# Designing an antibody against an ArsR family regulator

The target is a DNA-binding ArsR family transcriptional regulator from Alphaproteobacteria.

Target sequence: MQTDMSSETGILQQADAQVVELRAKLFRGLADFSRMSILAALRDGPLSVGEIVGATGLSQSNASNHLRCLSECGLVVGEPDGRFVRYRLSDPRLDELMRLADDLLAGTARGVDSCENFKGTGTV

Starting antibody Fv, numbered sequentially along each chain: VH: EVQLVQSGAEVKKPGESLKISCKGSGYSSRYNALGWVRQMPGKGLEWMGIINLSNSNTRYSPSFQGQVTISADKSITTAYLQWSSLKASDTAMYYCARLGYGEDENGMRLWGQGTLVTVSS VL: DIVMTQTPLSSPVTLGQPASISCRSSQSLVDSLGSVLLSWLQQRPGQPPRLLIYEVSGRASGVPDRFSGSGAGTDFTLKISRVEAEDVGVYYCMQLFDRPLTFGGGTKVEIK

Folding the sequences together gives this model.
């Protein structure tokens, strides 16, 4: 006997679709080369905007725009340190996510490097 | 403490190739963005391009795109500026400079001593 | 490309008198976080450039307080309150806001 499909199935399908949509949005945010470069630079500790520019080679305008975006989305936190604001990863799970991605790319997903379906450009 | 040390002066003829270097020494951190600046005799400063030493991503100023090659060897913290065929108009002083280092991180504090390149027949 | 326009091209100055150098950018140098990416460099004869001023008005370490920077938006000024013999050289403004980085044409300060 089928349960009330319109009530339970609708809620479950809507919740599943919302989770997939949010997850996809998060990964689109992380997939940007400039944002990923900033996040990767922050894995070893907090940096100011100038230090991020030095570490990533991004322009000041590009780095500051992405830092504002990352901060507003809760992926980084800016904290005063003297005359500078230093940014850090908001959560250690961001470092773990990048570590898991590295493990995949070194192993079963090593084909990503040569995959013609996925293209990205790094710009300095 | 931290320095940018450039290779020595060069005297070349038109058509010859050349590769000059800029090596970071002393304390070198994850601040890896390094740029090249040209100064022709009696002229001002011109930005040529930048490289991130950690991944070799390079961005050229438009007037230098295709005219020179900027490259790096991260294992020795060194950037290079290279010509495949020198012209007399390449005669200039060439400086390297580092972005995002030190207390004046947004100012471009760290400069190499310069490499004089002379191209004449 | 962001164009940086410096005036004057040459500033002959009597020892002990002030000097004032102007720099104009073709667009705003203010980033999304409120920093203004304008530097002033000094190049003494036969030497590499030296940072004087960062972020419009911040004096670099070891720079005497007779050097001051000011400005907003697209218009910037470097002032030397009392010119000394060691101040002879060429001064450049430089924007670090966007790529390619660009310099002003330079201002030669000399003693008359």
């Amino acid at each position: 006997m089928q349960t009330d499909m319109s009530s339970e199935t609708g809620i479950l399908q809507q919740a599943d679709a919302q989770v997939v949509e949010l997850r996809a949005k998060l990964f689109r945010g992380l997939a940007d080369f400039s944002r990923m470069s900033i996040l990767a630079a922050l894995r070893d500790g907090p940096l100011s905007v100038g230090e991020i520019v030095g570490a990533t080679g991004l322009s000041q305008s590009n780095a500051s725009n992405h830092l504002r975006c990352l901060s507003e989305c809760g992926l980084v936190v800016g904290e005063p340190d003297g005359r500078f604001v230093r940014y850090r990863l908001s959560d250690p799970r961001l470092d773990e996510l990048m570590r898991l991605a590295d493990d995949l790319l070194a192993g079963t997903a090593r084909g990503v490097d040569s995959c013609e379906n996925f293209k990205g450009t790094g710009t300095v | 403490e931290v320095q940018l040390v450039q290779s020595g002066a060069e005297v070349k003829k038109p058509g010859e190739s050349l590769k000059i270097s800029c090596k970071g020494s002393g304390y070198s951190s994850r601040y890896n963005a390094l740029g090249w600046v040209r100064q022709m005799p009696g002229k001002g400063l011109e930005w040529m391009g930048i490289i991130n030493l950690s991944n070799s991503n390079t961005r050229y100023s438009p007037s230098f795109q295709g005219q020179v090659t900027i490259s790096a060897d991260k294992s020795i913290t060194t950037a290079y500026l290279q010509w495949s065929s020198l012209k007399a108009s390449d005669t200039a002083m060439y400086y390297c400079a580092r972005l995002g280092y030190g207390e004046d991180e947004n100012g471009m504090r760290l400069w190499g001593q310069g490499t004089l390149v002379t191209v004449s027949s | 490309d962001i164009v940086m326009t410096q005036t004057p091209l040459s500033s002959p100055v009597t020892l002990g008198q002030p000097a004032s150098i102007s720099c104009r950018s073709s667009q705003s140098l203010v980033d999304s976080l409120g920093s203004v990416l304008l530097s002033w460099l000094q190049q003494r004869p036969g030497q590499p450039p030296r940072l004087l001023i960062y972020e419009v008005s911040g004096r670099a370490s070891g720079v005497p307080d007779r050097f001051s920077g000011s400005g907003a938006g697209t218009d910037f000024t470097l002032k030397i309150s009392r010119v000394e013999a060691e101040d002879v050289g060429v001064y450049y403004c430089m924007q670090l806001f966007d790529r390619p980085l660009t310099f002003g044409g330079g201002t030669k300060v000399e003693i008359k």

All structures and binding effects here are model predictions, and experiments might show something different.

## Step 1

Problem: What happens with aspartate in place of light-chain Leu37 (CDR-L1) and phenylalanine in place of light-chain Tyr54 (framework)?

Solution: The pair is expected to reduce affinity, so the starting design remains the running best. Leu37 rests against target Gln60, while Tyr54 only grazes target Arg83. The variant cannot be placed reliably, leaving its contacts unknown. Putting a charge where leucine packs may be costly, but neither mutation is tested alone.

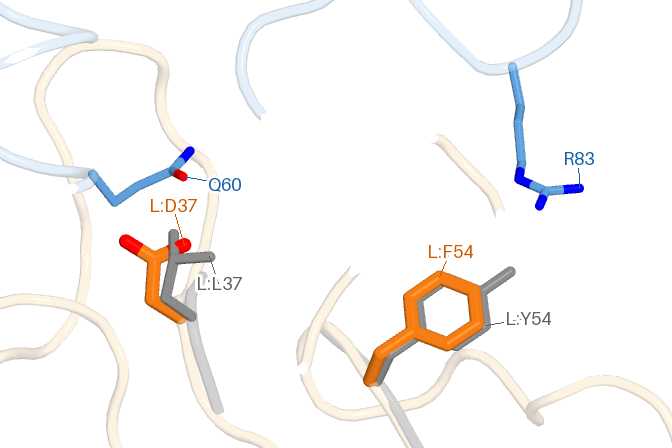
Light-chain Asp37 and Phe54 overlaid on the earlier pose near target Gln60 and Arg83, with old side chains gray, new ones orange and target residues blue. Each close-up shows one of several predicted models, with close polar atoms joined by dashes; a bond that most other predictions lack is treated as absent in the text.

## Step 2

Problem: How does the design fare with phenylalanine in place of both heavy-chain Glu105 (CDR-H3) and light-chain Leu33 (CDR-L1)?

Solution: The calculation disfavors it, and both mutations are dropped. Glu105 hydrogen-bonds to target Ser48, and Leu33 fits against target Ser64, Arg68 and Tyr87. No dependable structure emerges for the variant. Phenylalanine cannot supply the glutamate's hydrogen bond and may be too bulky for the leucine's site.

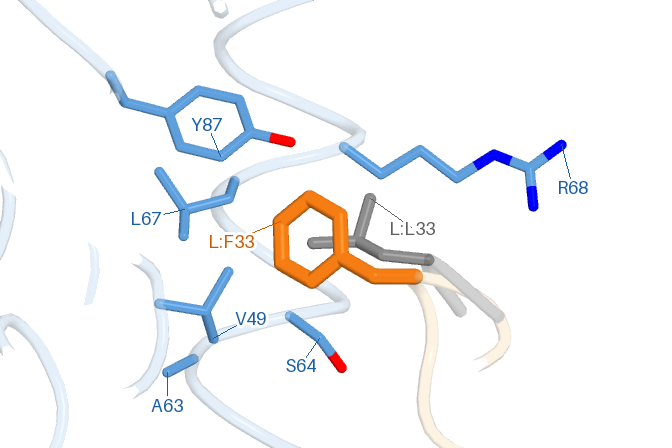
Phenylalanine in place of light-chain Leu33, overlaid on the earlier pose near target Ser64, Arg68 and Tyr87.

## Step 3

Problem: What is the effect of leucine in place of heavy-chain Asn52 (CDR-H2)?

Solution: Predicted affinity is about unchanged, and asparagine stays. Its hydrogen bonds to the backbone of target Ala55 and Thr56 give way to leucine packing against target Thr56, Gly57 and Val124. The two kinds of contact seem roughly to balance.

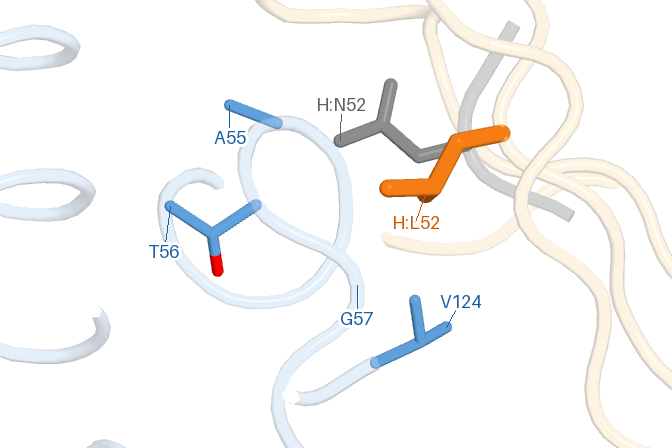
Leucine in place of heavy-chain Asn52, beside target Ala55, Thr56, Gly57 and Val124.

## Step 4

Problem: What follows from aspartate in place of light-chain Glu55 (CDR-L2) and tyrosine in place of light-chain Arg99 (CDR-L3)?

Solution: This pair is expected to enhance affinity greatly and joins the running best. Arg99 hydrogen-bonds to the backbone of target Gly57 and Leu58. Tyrosine keeps the Gly57 bond and lies against target Leu58 and Ser59, so a ring with a polar tip appears to suit this loop.

Asp55 brushes target Phe84, whereas glutamate has no steady contact. CDR-L1 also gains hydrogen bonds to target Gln60 and Ser64. Either mutation could contribute.

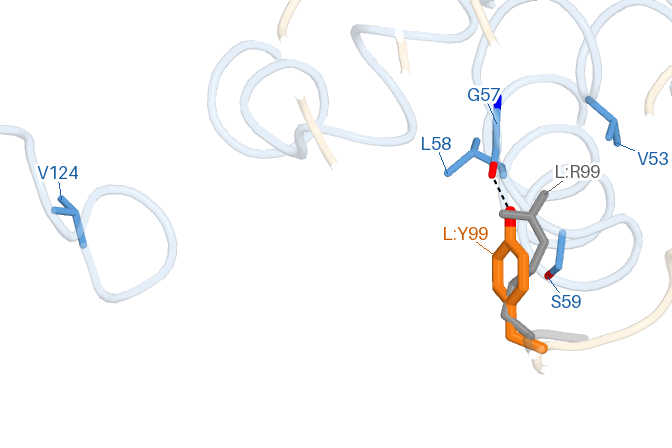
Tyrosine in place of light-chain Arg99, beside target Gly57, Leu58 and Ser59.

## Step 5

Problem: What does lysine in place of heavy-chain Asn32 (CDR-H1) do?

Solution: It is favored by the calculation and carried forward. In the running best, Asn32 only skims target Gly54 and Ala55, whereas Lys32 makes a backbone-to-backbone hydrogen bond with Gly54. No salt bridge appears, so the benefit may come from how the loop sits against the end of this target helix.

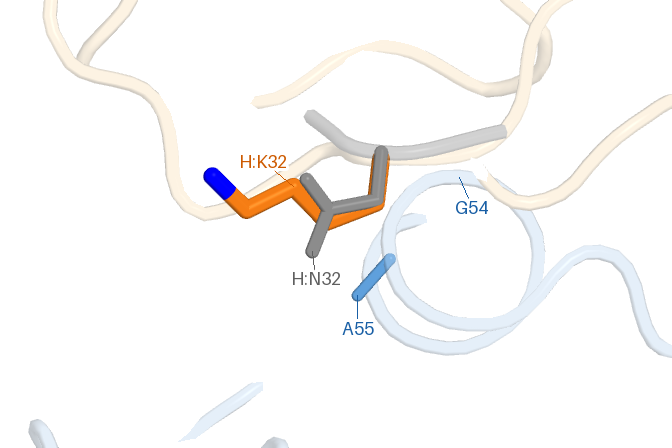
Lysine in place of heavy-chain Asn32, beside target Gly54 and Ala55.

## Step 6

Problem: How do glutamine in place of light-chain Leu37 (CDR-L1) and threonine in place of light-chain Phe97 (CDR-L3) fare?

Solution: They are expected to reduce affinity sharply and are discarded. Leu37 covers target Val49, Gly50 and Gln60, while glutamine reaches only Gln60. Thr97 preserves the backbone hydrogen bonds to target Ser61 but loses the ring's packing against Gln60 and Ser61. Shedding nonpolar contact at both sites is a likely cause.

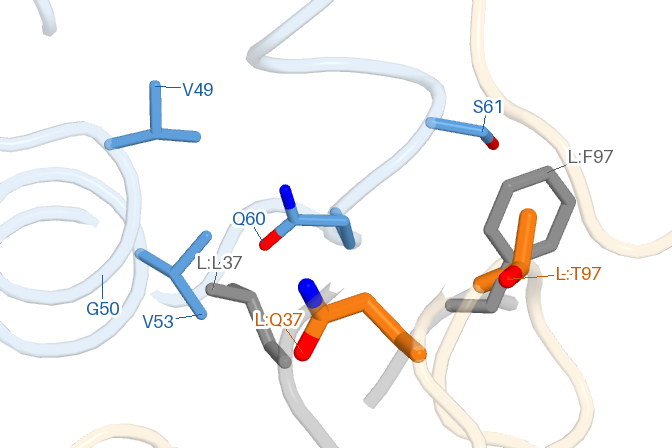
Light-chain Gln37 and Thr97 near target Val49, Gly50, Gln60 and Ser61.

## Step 7

Problem: What results from arginine in place of both heavy-chain Lys32 (CDR-H1) and light-chain Ser32 (CDR-L1), plus aspartate in place of light-chain Tyr54 (framework)?

Solution: The set is disfavored by the calculation, leaving the running best unchanged. Heavy-chain Arg32 retains the backbone bond to target Gly54, and Asp54, like tyrosine, hardly meets target Arg83. Light-chain Arg32 loses serine's hydrogen bond to target Asn65 and brings positive charge close to target Arg68. That repulsion is a plausible penalty, though it is not isolated.

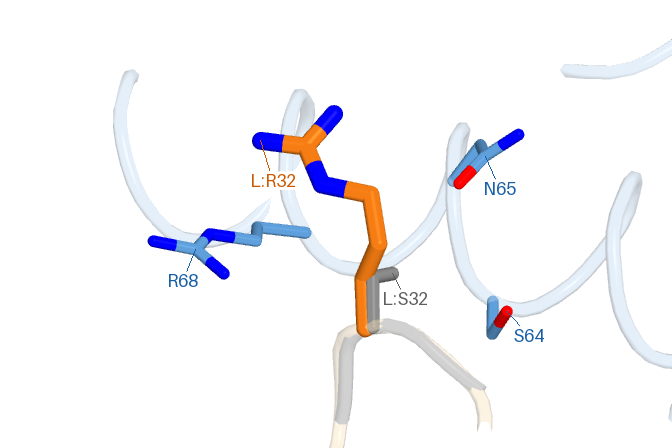
Arginine in place of light-chain Ser32, beside target Ser64, Asn65 and Arg68.

## Step 8

Problem: In the light chain, what happens with tryptophan in place of Leu33 (CDR-L1), glutamate in place of Ser57 (CDR-L2) and tyrosine in place of Asp98 (CDR-L3)?

Solution: The calculation strongly disfavors the combination, and none of it is kept. Leu33 nestles among target Ser64, Leu67, Arg68 and Tyr87, Asp98 hydrogen-bonds to target Ser61, and Ser57 grazes target Arg83. The variant's placement is too uncertain to assign contacts. As in step 2, an aromatic ring may crowd the leucine's site, although other mutations accompany it both times.

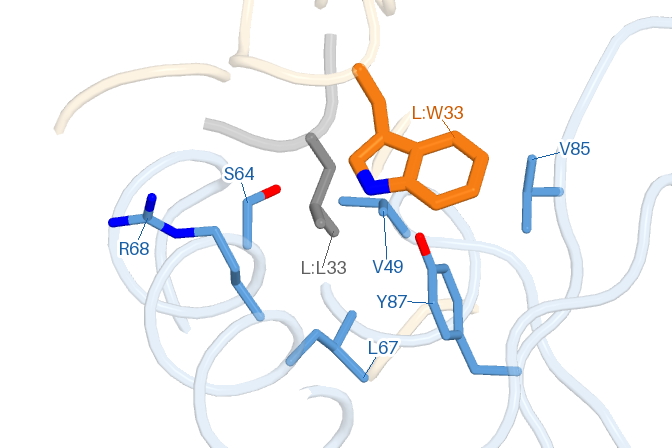
Tryptophan in place of light-chain Leu33, overlaid on the earlier pose near target Ser64, Leu67, Arg68 and Tyr87.

## Step 9

Problem: What comes of asparagine in place of heavy-chain Tyr31 and phenylalanine in place of heavy-chain Lys32 (both CDR-H1), with glutamate in place of light-chain Gly58 (CDR-L2)?

Solution: Together they are expected to reduce affinity, so the running best stands. Tyr31 lies against target Glu51, Gly54 and Ala55, whereas asparagine meets Ala41 and Ala55. The backbone bond from position 32 shifts from target Gly54 to Ala55, and heavy-chain Arg30 loses its bonds to the backbone of target Ala41 and Gly45. Glu58 gains a salt bridge with target Arg83, apparently too little to offset the disturbed CDR-H1.

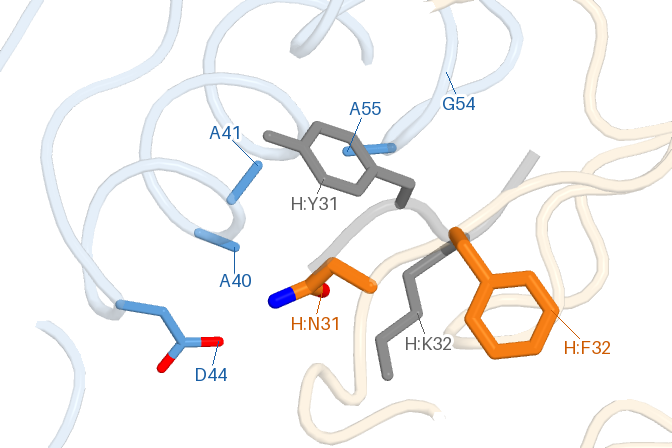
Heavy-chain Asn31 and Phe32 near target Ala41, Gly54 and Ala55, with the earlier binder overlaid on the new pose.

## Step 10

Problem: In the heavy chain, what is the effect of glutamate in place of Asn55 (CDR-H2), tyrosine in place of Gly100 and threonine in place of Gly102 (both CDR-H3)?

Solution: The trio is expected to enhance affinity and enters the running best. All three original residues make only glancing contact. Glu55 now leans on target Phe33 and hydrogen-bonds to target Ser37, Tyr100 covers target Gly50 and Glu51, and Thr102 also meets Glu51. The larger side chains probably fill unused space, though their individual shares are unknown.

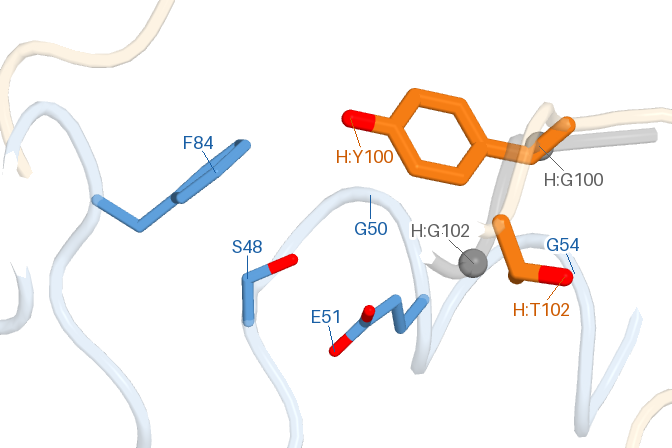
Heavy-chain Tyr100 and Thr102 near target Gly50, Glu51 and Phe84.

## Step 11

Problem: How does the design respond to glycine in place of heavy-chain Glu55 (CDR-H2), threonine in place of light-chain Asp31 (CDR-L1) and serine in place of light-chain Gly58 (CDR-L2)?

Solution: A large reduction in affinity is expected, and all three are set aside. Glycine gives up the contacts with target Phe33 and Ser37. Thr31 still touches target Ser64 but loses aspartate's hydrogen bond and packing with target Gln60. These losses seem to outweigh a new hydrogen bond from Ser58 to target Arg83.

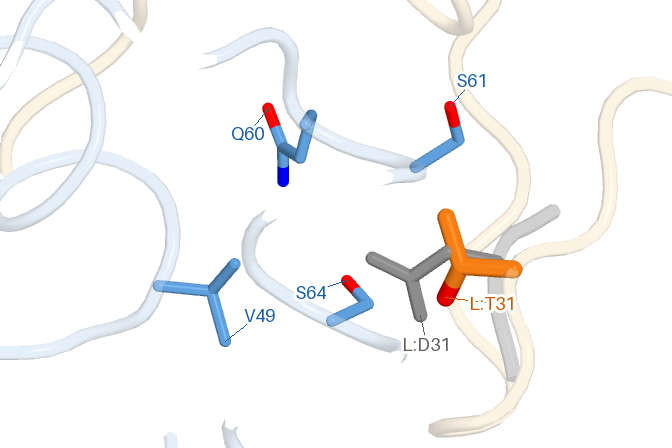
Threonine in place of light-chain Asp31, beside target Gln60, Ser61 and Ser64.

## Step 12

Problem: What happens with phenylalanine in place of heavy-chain Tyr100 (CDR-H3)?

Solution: The mutation is disfavored by the calculation, so tyrosine remains. The ring's contacts move from target Gly50 and Glu51 to Gly54. Tyrosine's hydroxyl may help position it, but no hydrogen bond to the target appears that would explain the difference.

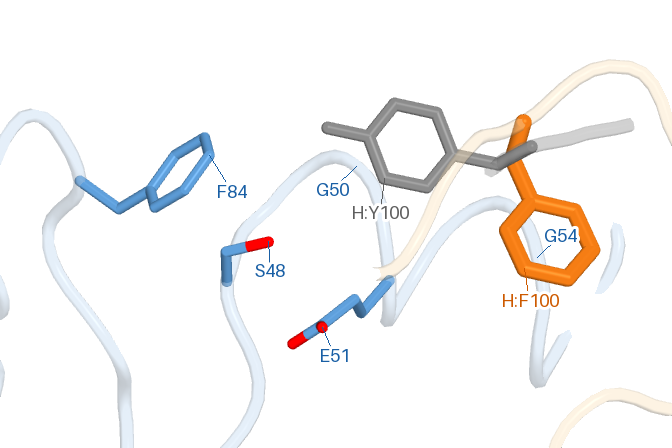
Phenylalanine in place of heavy-chain Tyr100, beside target Gly50, Glu51 and Gly54.

## Step 13

Problem: What does tyrosine in place of light-chain Phe97 (CDR-L3) do?

Solution: The calculation has no clear preference, and phenylalanine is retained. Both rings sit against target Gln60 and Ser61, with the same backbone bonds to Ser61. Tyrosine adds a backbone bond to Gln60 without evident benefit.

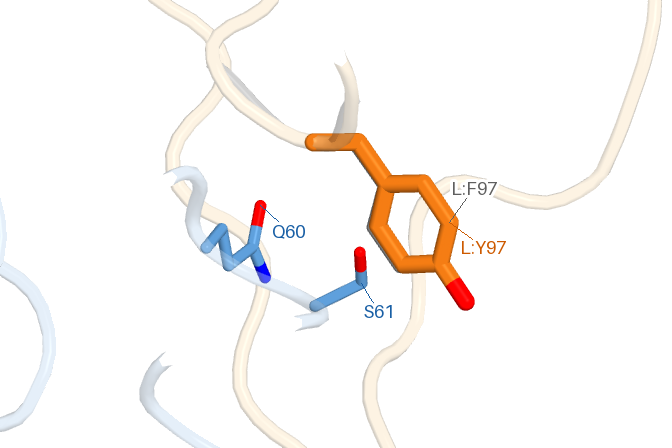
Tyrosine in place of light-chain Phe97, beside target Gln60 and Ser61.

## Step 14

Problem: How does leucine in place of light-chain Phe97 fare?

Solution: Leucine is expected to reduce affinity and is not adopted. It makes backbone bonds to target Gln60 and Ser61 but no longer packs against Gln60. Farther away, heavy-chain Glu55 loses its contacts with target Phe33 and Ser37. With steps 6 and 13, this suggests that position 97 benefits from an aromatic ring, since its backbone bonds to Ser61 survive in every variant.

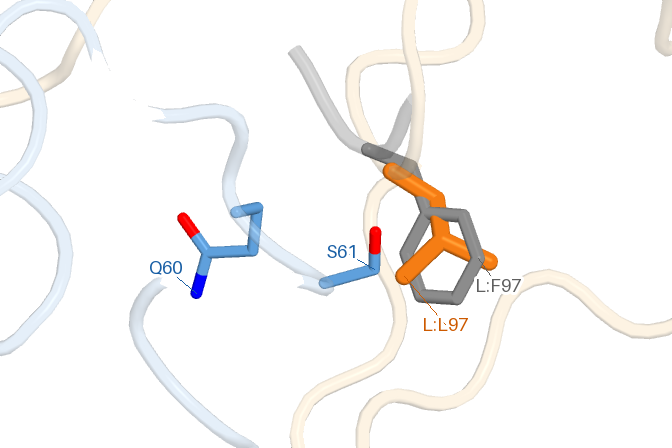
Leucine in place of light-chain Phe97, beside target Gln60 and Ser61.

## The overall best design

The design from step 10 is strongly favored over the start by the calculation. It carries light-chain Asp55 and Tyr99, and heavy-chain Lys32, Glu55, Tyr100 and Thr102.

Final sequence: VH: EVQLVQSGAEVKKPGESLKISCKGSGYSSRYKALGWVRQMPGKGLEWMGIINLSESNTRYSPSFQGQVTISADKSITTAYLQWSSLKASDTAMYYCARLYYTEDENGMRLWGQGTLVTVSS VL: DIVMTQTPLSSPVTLGQPASISCRSSQSLVDSLGSVLLSWLQQRPGQPPRLLIYDVSGRASGVPDRFSGSGAGTDFTLKISRVEAEDVGVYYCMQLFDYPLTFGGGTKVEIK

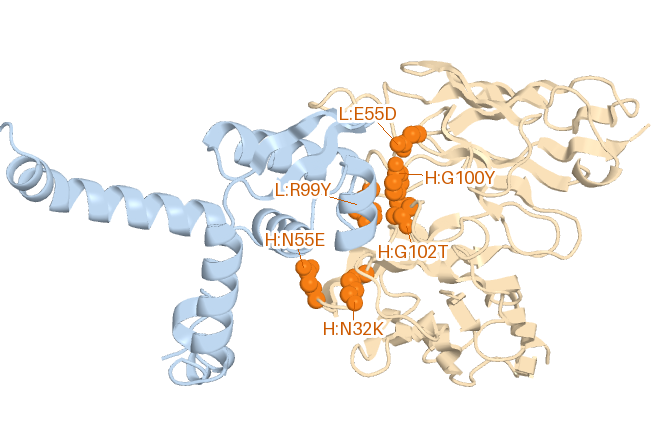
The final complex, with the target pale blue, the antibody pale orange and side chains that differ from the start as orange spheres.

## What this target wants from a binder

Along the target helix from Gln60 to Arg68, the predictions favor an aromatic ring at light-chain position 97. Combined mutations suggest, less firmly, keeping light-chain Leu33 and Leu37 for packing, Asp31 and Ser32 for hydrogen bonds, and Tyr99 against the preceding target loop.

Around target Gly50 to Ala55, they favor heavy-chain Tyr100, and Lys32 with its backbone bond to target Gly54. Heavy-chain Tyr31 and Thr102 add packing there, while Arg30 and Glu55 extend the hydrogen bonding to target Ala41 and Ser37, respectively.

The predictions disfavor phenylalanine at heavy-chain position 100 and leucine at light-chain position 97. They also disfavor combinations with aromatic bulk at light-chain position 33, polar side chains at light-chain position 37, or positive charge beside target Arg68. A new contact with target Arg83 is not expected to make up for losses along these two helices.